The target is a phage integrase SAM-like domain-containing protein from Bacteroidota, of which the sequence used here may be a single domain. The site lies mostly on strands, with some adjoining loop residues, and mixes lysines and arginines with aromatic side chains.

Target sequence: MGKVKLRKKPISKGRMTLYLDIYPPVPNLNKKKFIRFHYLRLYIYQSPKLKVEKTHNRETLNLAKNICAKRQLEIQNRSV

Starting antibody Fv: VH: EVQLVESGGGLVQPGGSLRLSCAASGFSFSLYEIHWVRQAPGKGLEWVASIGADDGLTYYADSVKGRFTISADTSKNTAYLQMNSLRAEDTAVYYCARGNHDPKKDSGYYFDYWGQGTLVTVSS VL: DIQMTQSPSSLSASVGDRVTITCRASQSFSDDVAWYQQKPGKAPKLLIYSDSKLHSGVPSRFSGSRSGTDFTLTISSLQPEDFATYYCQQNDGQSVTFGQGTKVEIK

Here is the predicted structure of the unmutated complex.
Amino acid sequence: MGKVKLRKKPISKGRMTLYLDIYPPVPNLNKKKFIRFHYLRLYIYQSPKLKVEKTHNRETLNLAKNICAKRQLEIQNRSV
Amino acid sequence: EVQLVESGGGLVQPGGSLRLSCAASGFSFSLYEIHWVRQAPGKGLEWVASIGADDGLTYYADSVKGRFTISADTSKNTAYLQMNSLRAEDTAVYYCARGNHDPKKDSGYYFDYWGQGTLVTVSS
Amino acid sequence: DIQMTQSPSSLSASVGDRVTITCRASQSFSDDVAWYQQKPGKAPKLLIYSDSKLHSGVPSRFSGSRSGTDFTLTISSLQPEDFATYYCQQNDGQSVTFGQGTKVEIK
């Protein structure tokens, strides 16, 4: 059974980018490739210090977790 | 500075066991995948196993599945490869490597930093 | 499982020569390629990722390209420090596959 995990990766300016790790990868027949990593274009602070940064991280991570759960359900209900 | 240091290699008889360690510095295992890649003497590179960031999702080559177990201790920033039921064909230098991937791609990953390797010799 | 066939298996060239190494994927359904350099007794070092992007610190004489399922590493002007074995690598999204390697010897 396929799994979808929310992951993060450091990038410049003290931020982290959020992505989904999909394993086993799912086919993208249009590109004749498998999809393993799906970058969400959502970003968080690596070391949040201000209240606004901590709030941003919490809200952004909640959104990313919801996206991850939706993708997980899609994979469980279909072969893709 | 990103560094990976393997240890635990040695001489072992067929059917024996060894545990390899990969100590990392300059990055956290909670954020990156760690991979084991081996190279038999005079041969090319062969991927062995991977462990995903943070939640410990693991993947294995068919040649080692059921015999090898990859794990990580994030508090020590160290990955492990437990090798059981060793065979002569497992003789190789074992490298650990940090995985990375391009945000503009949906698949594929590459190994941007490698340790110097540890030799495992399986001989009767 | 996708096989990566490298050619040539070895070559000899002079300093200043242009060197081309090719990997071919066995199927039209293939991933992006990385290239590694390995010197005797040393670990591999990443040169190229995502077919054509230079890893940090890699000299610009190295370049990579793709045409269909053929992937090419080019060294535009071979230097003495480029004596090494070169490996291509891709994955099919489930496993990782390396080419057999190409040994480059400096005349």

All structures and outcomes described here are computed, and none comes from an experiment. Numbering is sequential along each chain. Binder residues are marked heavy or light, and unmarked residues belong to the target. Each step edits the best design so far, called the template.

In the starting model, CDR-H3 reaches K9, Y19 and much of the stretch from F34 to R41. CDR-H1 covers P10, CDR-H2 meets K5, R7, Y23 and R36, and the light chain rests against P25 and K32 to F34.

Step 1 combines heavy Y59H, heavy N100Y and light Q94V, and the predicted effect is strongly negative. In the template, heavy Y59 lies against Y23 and hydrogen-bonds to R36, heavy N100 bonds to K9, and light Q94 touches P25. The edited Fv cannot be placed reliably on the target, so its contacts are unknown and no single edit can be blamed.

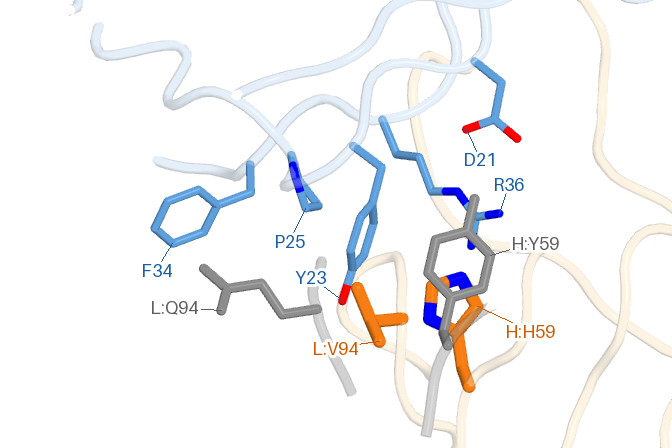
Heavy Y59H and light Q94V near Y23, P25 and R36, with old side chains in gray, new ones in orange and target residues in blue. Only one of the repeated predictions is pictured each time, with dashes for its possible hydrogen bonds; a bond that most other predictions lack is treated as absent in the text.

Step 2, heavy G52W in CDR-H2, is predicted to be beneficial. The glycine only grazes R7, whereas the indole lies against it and hydrogen-bonds to D21. Heavy E33 also ceases to sit near the like-charged D21, although heavy Y59 loses its hold on R36. A broad aromatic ring suits an arginine side chain, and filling this space plausibly accounts for the gain. The edit enters the template.

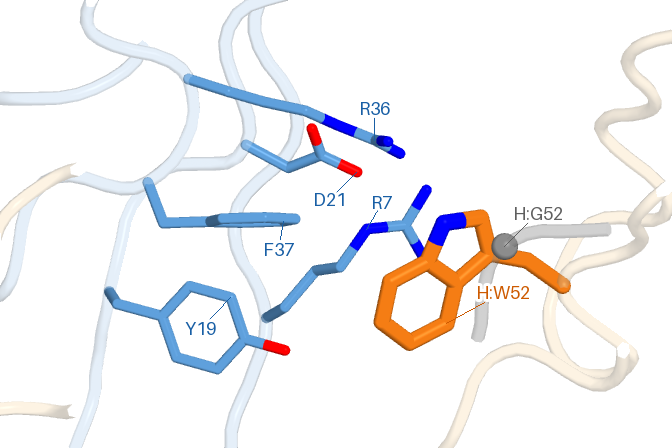
Heavy G52W with R7, Y19, D21, R36 and F37.

Step 3 introduces heavy P103E, heavy D106E and light D31N, and predicted affinity increases. In CDR-H3, heavy E103 keeps the proline's contacts with Y39 and R41, adding a salt bridge to R41 and hydrogen bonds to T17 and Y43. Heavy E106 stays on I35 but exchanges backbone pairing with R36 and F37 for bonds to H38 and the Y39 backbone. In CDR-L1, an aspartate that hardly reaches K33 becomes an asparagine bonded to the F34 backbone. Each edit adds polar contacts, but their contributions cannot be separated. All three are carried forward.

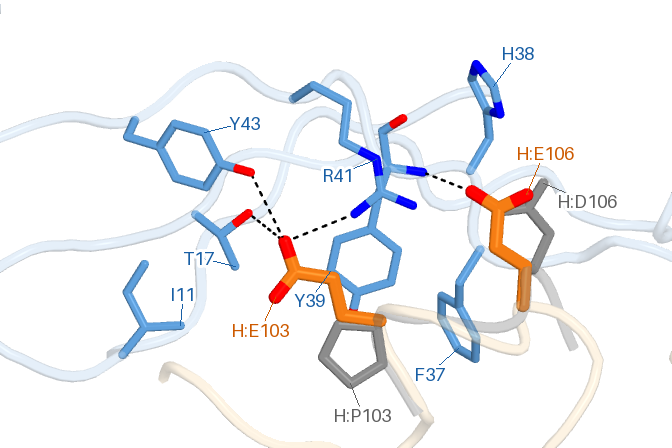
Heavy P103E and heavy D106E with T17, H38, Y39, R41 and Y43.

Step 4, heavy H101T in CDR-H3, is inferior to the template by the score. The histidine nestles among Y19, F37 and Y39 and hydrogen-bonds to both tyrosines. Threonine retains the backbone bond to K9, the F37 contact and the Y39 bond, but no longer reaches Y19. It is probably too small to fill this aromatic cluster, and the histidine stays.

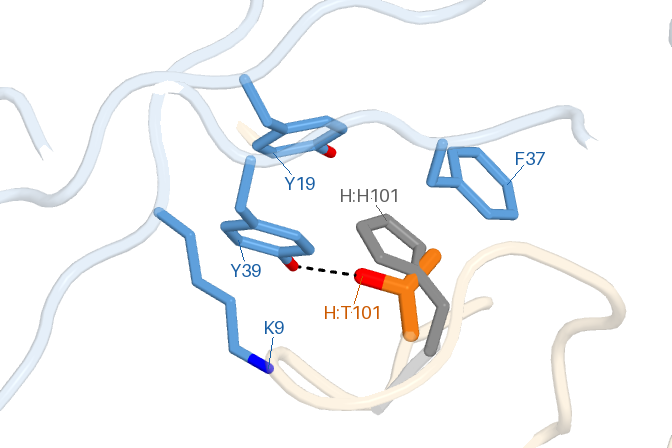
Heavy H101T with K9, Y19, F37 and Y39.

With heavy N100I in step 5, predicted affinity decreases sharply. The CDR-H3 asparagine hydrogen-bonds to K9, while isoleucine finds no lasting partner, and heavy E103 also parts from T17. A hydrocarbon side chain cannot replace an amide's hydrogen bond, which suggests that this position needs a polar group. The edit is discarded.

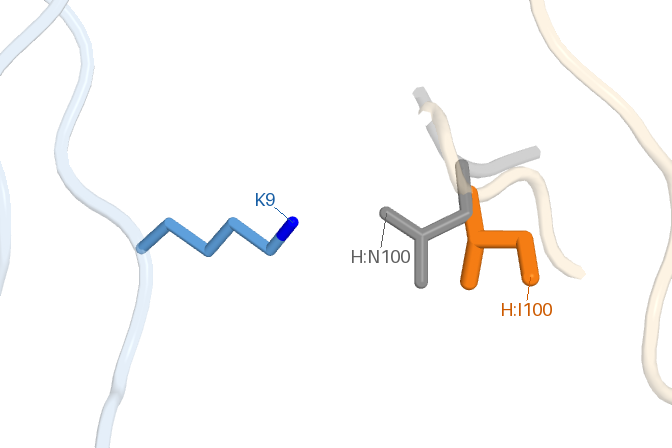
Heavy N100I beside K9.

Step 6 joins heavy H101T to light S30T and light N31S, a set predicted to be deleterious. Heavy T101 again falls short of Y19. In CDR-L1, light T30 loses the serine's backbone pairing with K32, and light S31 gives up the asparagine's contacts with F34. Because the heavy edit is unfavorable alone, the cost of the light edits is uncertain. The template is unchanged.

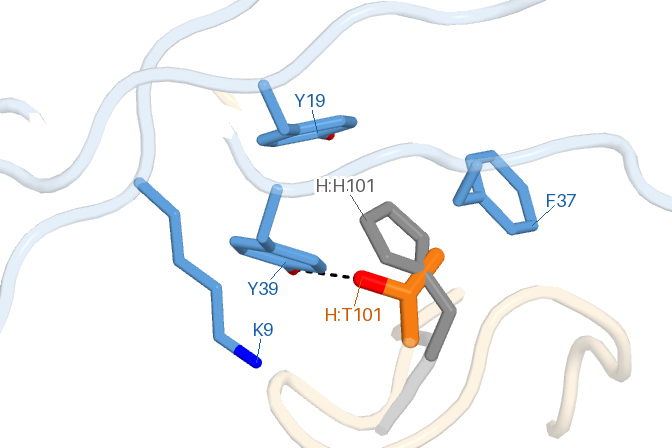
Heavy H101T, one of the combined edits, among K9, Y19, F37 and Y39.

Step 7, light D92R in CDR-L3, is predicted to be neutral. Arginine settles against F34, which the aspartate only brushes, but light F29 leaves P27 and N28, and heavy Y59 no longer rests on R36. These changes may offset each other, and the aspartate is retained.

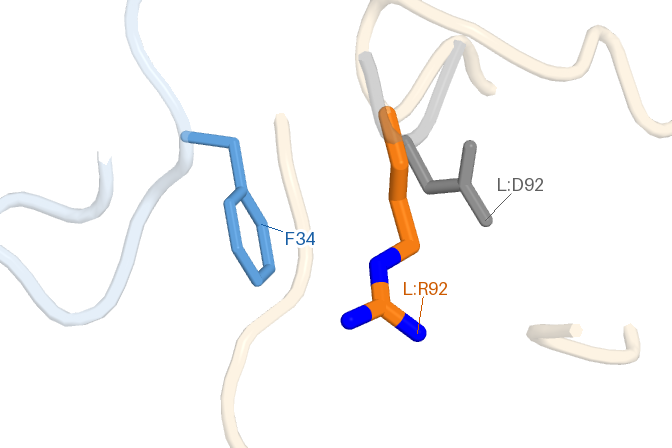
Light D92R beside F34.

Step 8 makes the edit heavy E106Y, and the predicted effect is negative. Tyrosine keeps I35 and restores the backbone pairing with R36 and F37 seen with the original aspartate, but forfeits the bonds to H38 and Y39. Of these three residues, only glutamate makes those bonds, perhaps because it combines reach with a carboxylate. It remains in the template.

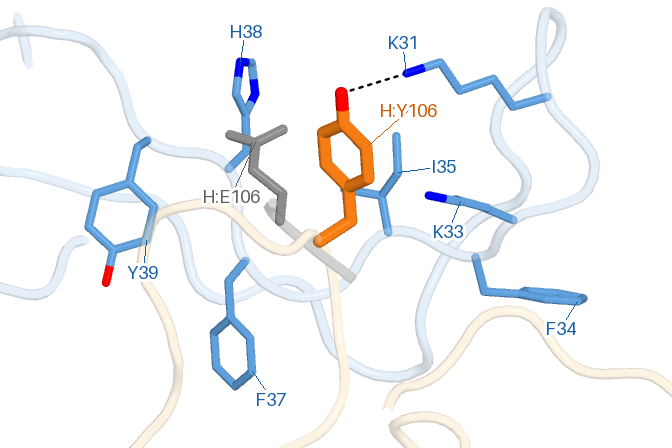
Heavy E106Y with I35, F37, H38 and Y39.

Step 9, heavy L31Y in CDR-H1, is superior by the score. Both side chains lie on K8, P10 and M16, and heavy E103 loses its contacts with T17 and Y43, so the contacts alone do not explain the gain. A flat ring may cover the proline and its neighbors better than a branched chain does. The template now carries heavy Y31.

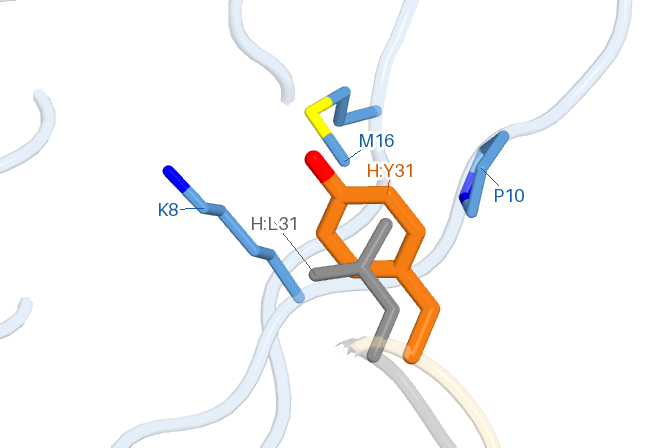
Heavy L31Y with K8, P10 and M16.

Step 10 applies heavy H101T to this new template, and predicted affinity decreases. Threonine preserves the bonds to K9 and Y39 but lacks the ring's packing against Y19 and Y39. Elsewhere, heavy E106 gains a salt bridge to K31 and heavy D55 loses one to K5. The result agrees with step 4, and the histidine is kept.

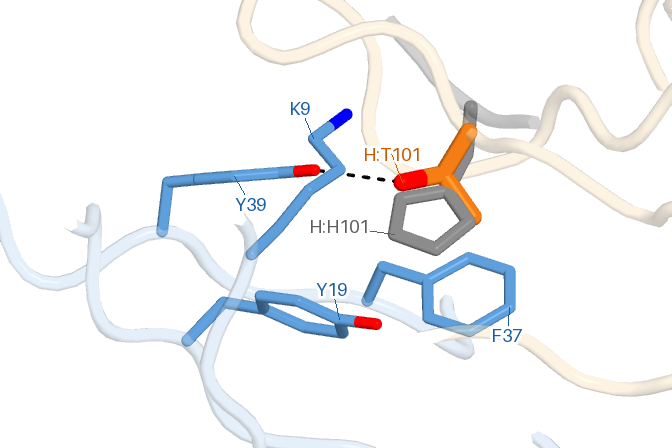
Heavy H101T shown against K9, Y19, F37 and Y39.

Step 11, heavy Y32I in CDR-H1, is predicted to be strongly deleterious. The tyrosine rests against K9 in the template, whereas isoleucine makes no persistent contact. Heavy W52 also leaves F37, and heavy Y59 leaves R36. The ring may both cover the lysine and help seat the neighboring loops, and it is retained.

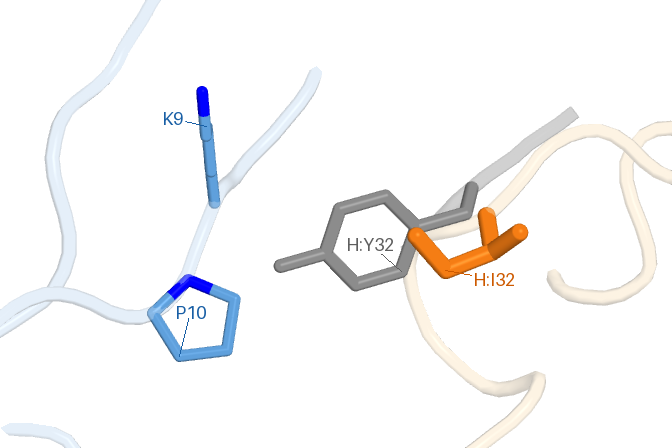
Heavy Y32I with K9 and P10.

Step 12 combines heavy H101T, heavy Y109I and light D92W, and is far inferior by the score. In CDR-H3, heavy Y109 lies on R36 and F37 and bonds to the backbone of F34 and R36. Isoleucine, lacking the ring and hydroxyl, keeps only F37. Heavy T101 loses Y19 as before, while light W92 touches F34, as the aspartate does in this template. The drop exceeds that for heavy H101T alone, possibly through the lost tyrosine bonds, though neither accompanying edit is isolated. None is adopted.

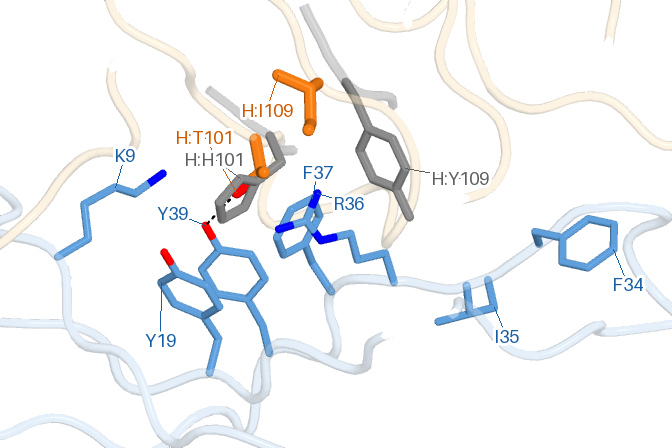
Heavy H101T and heavy Y109I with Y19, F34, R36, F37 and Y39.

For light N31Y in step 13, the predicted effect is negative. Tyrosine maintains contact with F34 and extends to P25, but loses the hydrogen bond to the F34 backbone. R36 also loses its salt bridge with heavy E33 and its contacts with heavy Y59. The extra packing apparently does not repay these polar losses, so the asparagine stays.

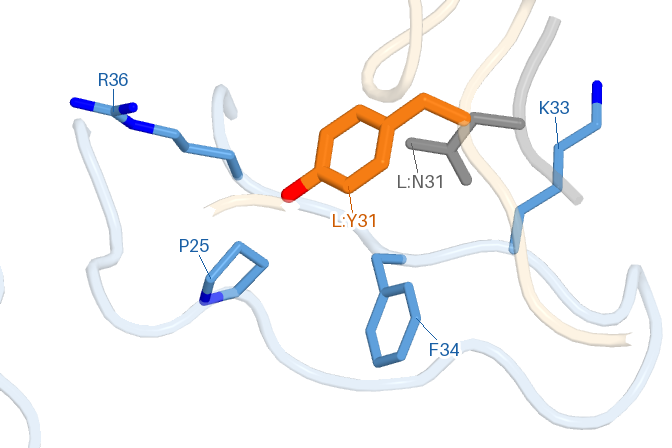
Light N31Y with P25, K33, F34 and R36.

Step 14, heavy Y31W, leaves predicted affinity essentially unchanged. Tryptophan covers P10 and M16 as tyrosine does and touches K9 in place of K8, while heavy D54 loses a salt bridge to R7. This patch seems to accept either ring, with no reward for the larger one. The template keeps tyrosine.

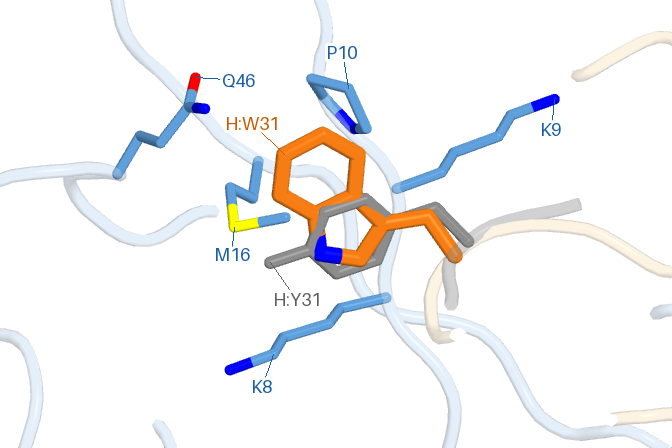
Heavy Y31W with K8, K9, P10 and M16.

Step 15 brings together heavy Y31M, heavy E103I and heavy K105Q, and predicted affinity decreases greatly. Heavy M31 holds P10 and M16 but not K8, and heavy I103 stays on Y39 without the backbone bond to R41. Heavy Q105 removes a positive CDR-H3 charge near K33 yet makes only glancing contact. Any relief of repulsion appears to be outweighed, although the loss cannot be assigned to one edit. The set is discarded.

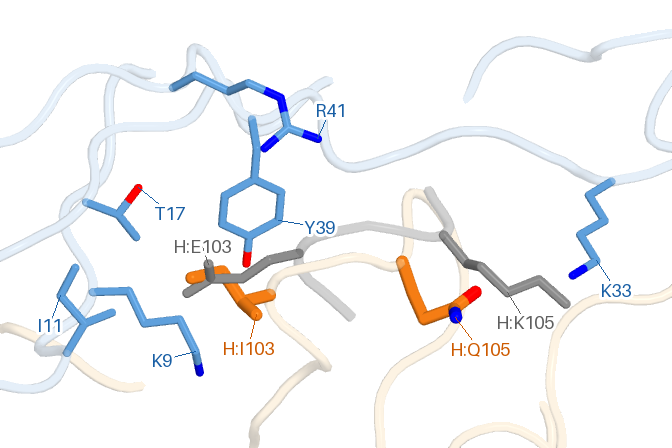
Heavy E103I and heavy K105Q with K33, Y39 and R41.

The best design overall is the template from step 9, carrying heavy L31Y, heavy G52W, heavy P103E, heavy D106E and light D31N. It is far superior to the start by the score, and its interface is predicted with confidence.

Final design: VH: EVQLVESGGGLVQPGGSLRLSCAASGFSFSYYEIHWVRQAPGKGLEWVASIWADDGLTYYADSVKGRFTISADTSKNTAYLQMNSLRAEDTAVYYCARGNHDEKKESGYYFDYWGQGTLVTVSS VL: DIQMTQSPSSLSASVGDRVTITCRASQSFSNDVAWYQQKPGKAPKLLIYSDSKLHSGVPSRFSGSRSGTDFTLTISSLQPEDFATYYCQQNDGQSVTFGQGTKVEIK

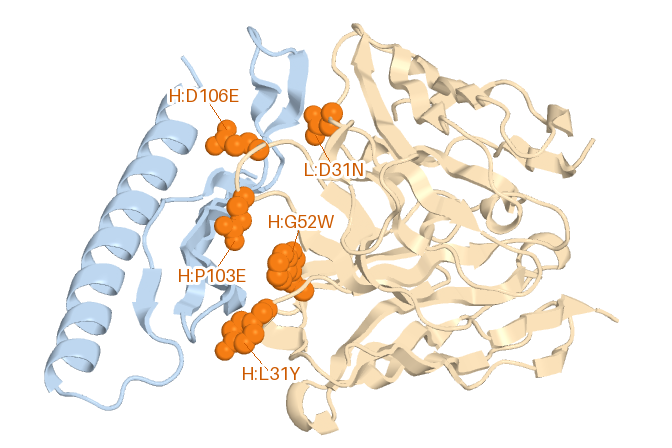
The final complex, with the target in pale blue, the binder in pale orange and side chains that differ from the start as orange spheres.

Against this target, the predictions favor aromatic rings along the strand from R7 to P10: tryptophan at heavy 52, tyrosine at heavy 32, and tyrosine or tryptophan at heavy 31. In CDR-H3 they favor the amide of heavy N100 at K9, the ring of heavy H101 among Y19, F37 and Y39, and a glutamate at heavy 106 that reaches H38. At light 31, an asparagine bonded to the F34 backbone is preferred to tyrosine. Heavy E103 and heavy Y109 also appear suitable, though the evidence comes only from combined edits. Around them, heavy E33, heavy D54, heavy D55 and light D32 form modelled salt bridges to the basic surface, but are not tested by any edit.

The predictions disfavor isoleucine at heavy 32 or heavy 100, threonine at heavy 101, and tyrosine at heavy 106 or light 31. Added bulk is favored where it fills open space or puts a ring over P10, and is best avoided where it displaces a polar side chain already hydrogen-bonded to the target.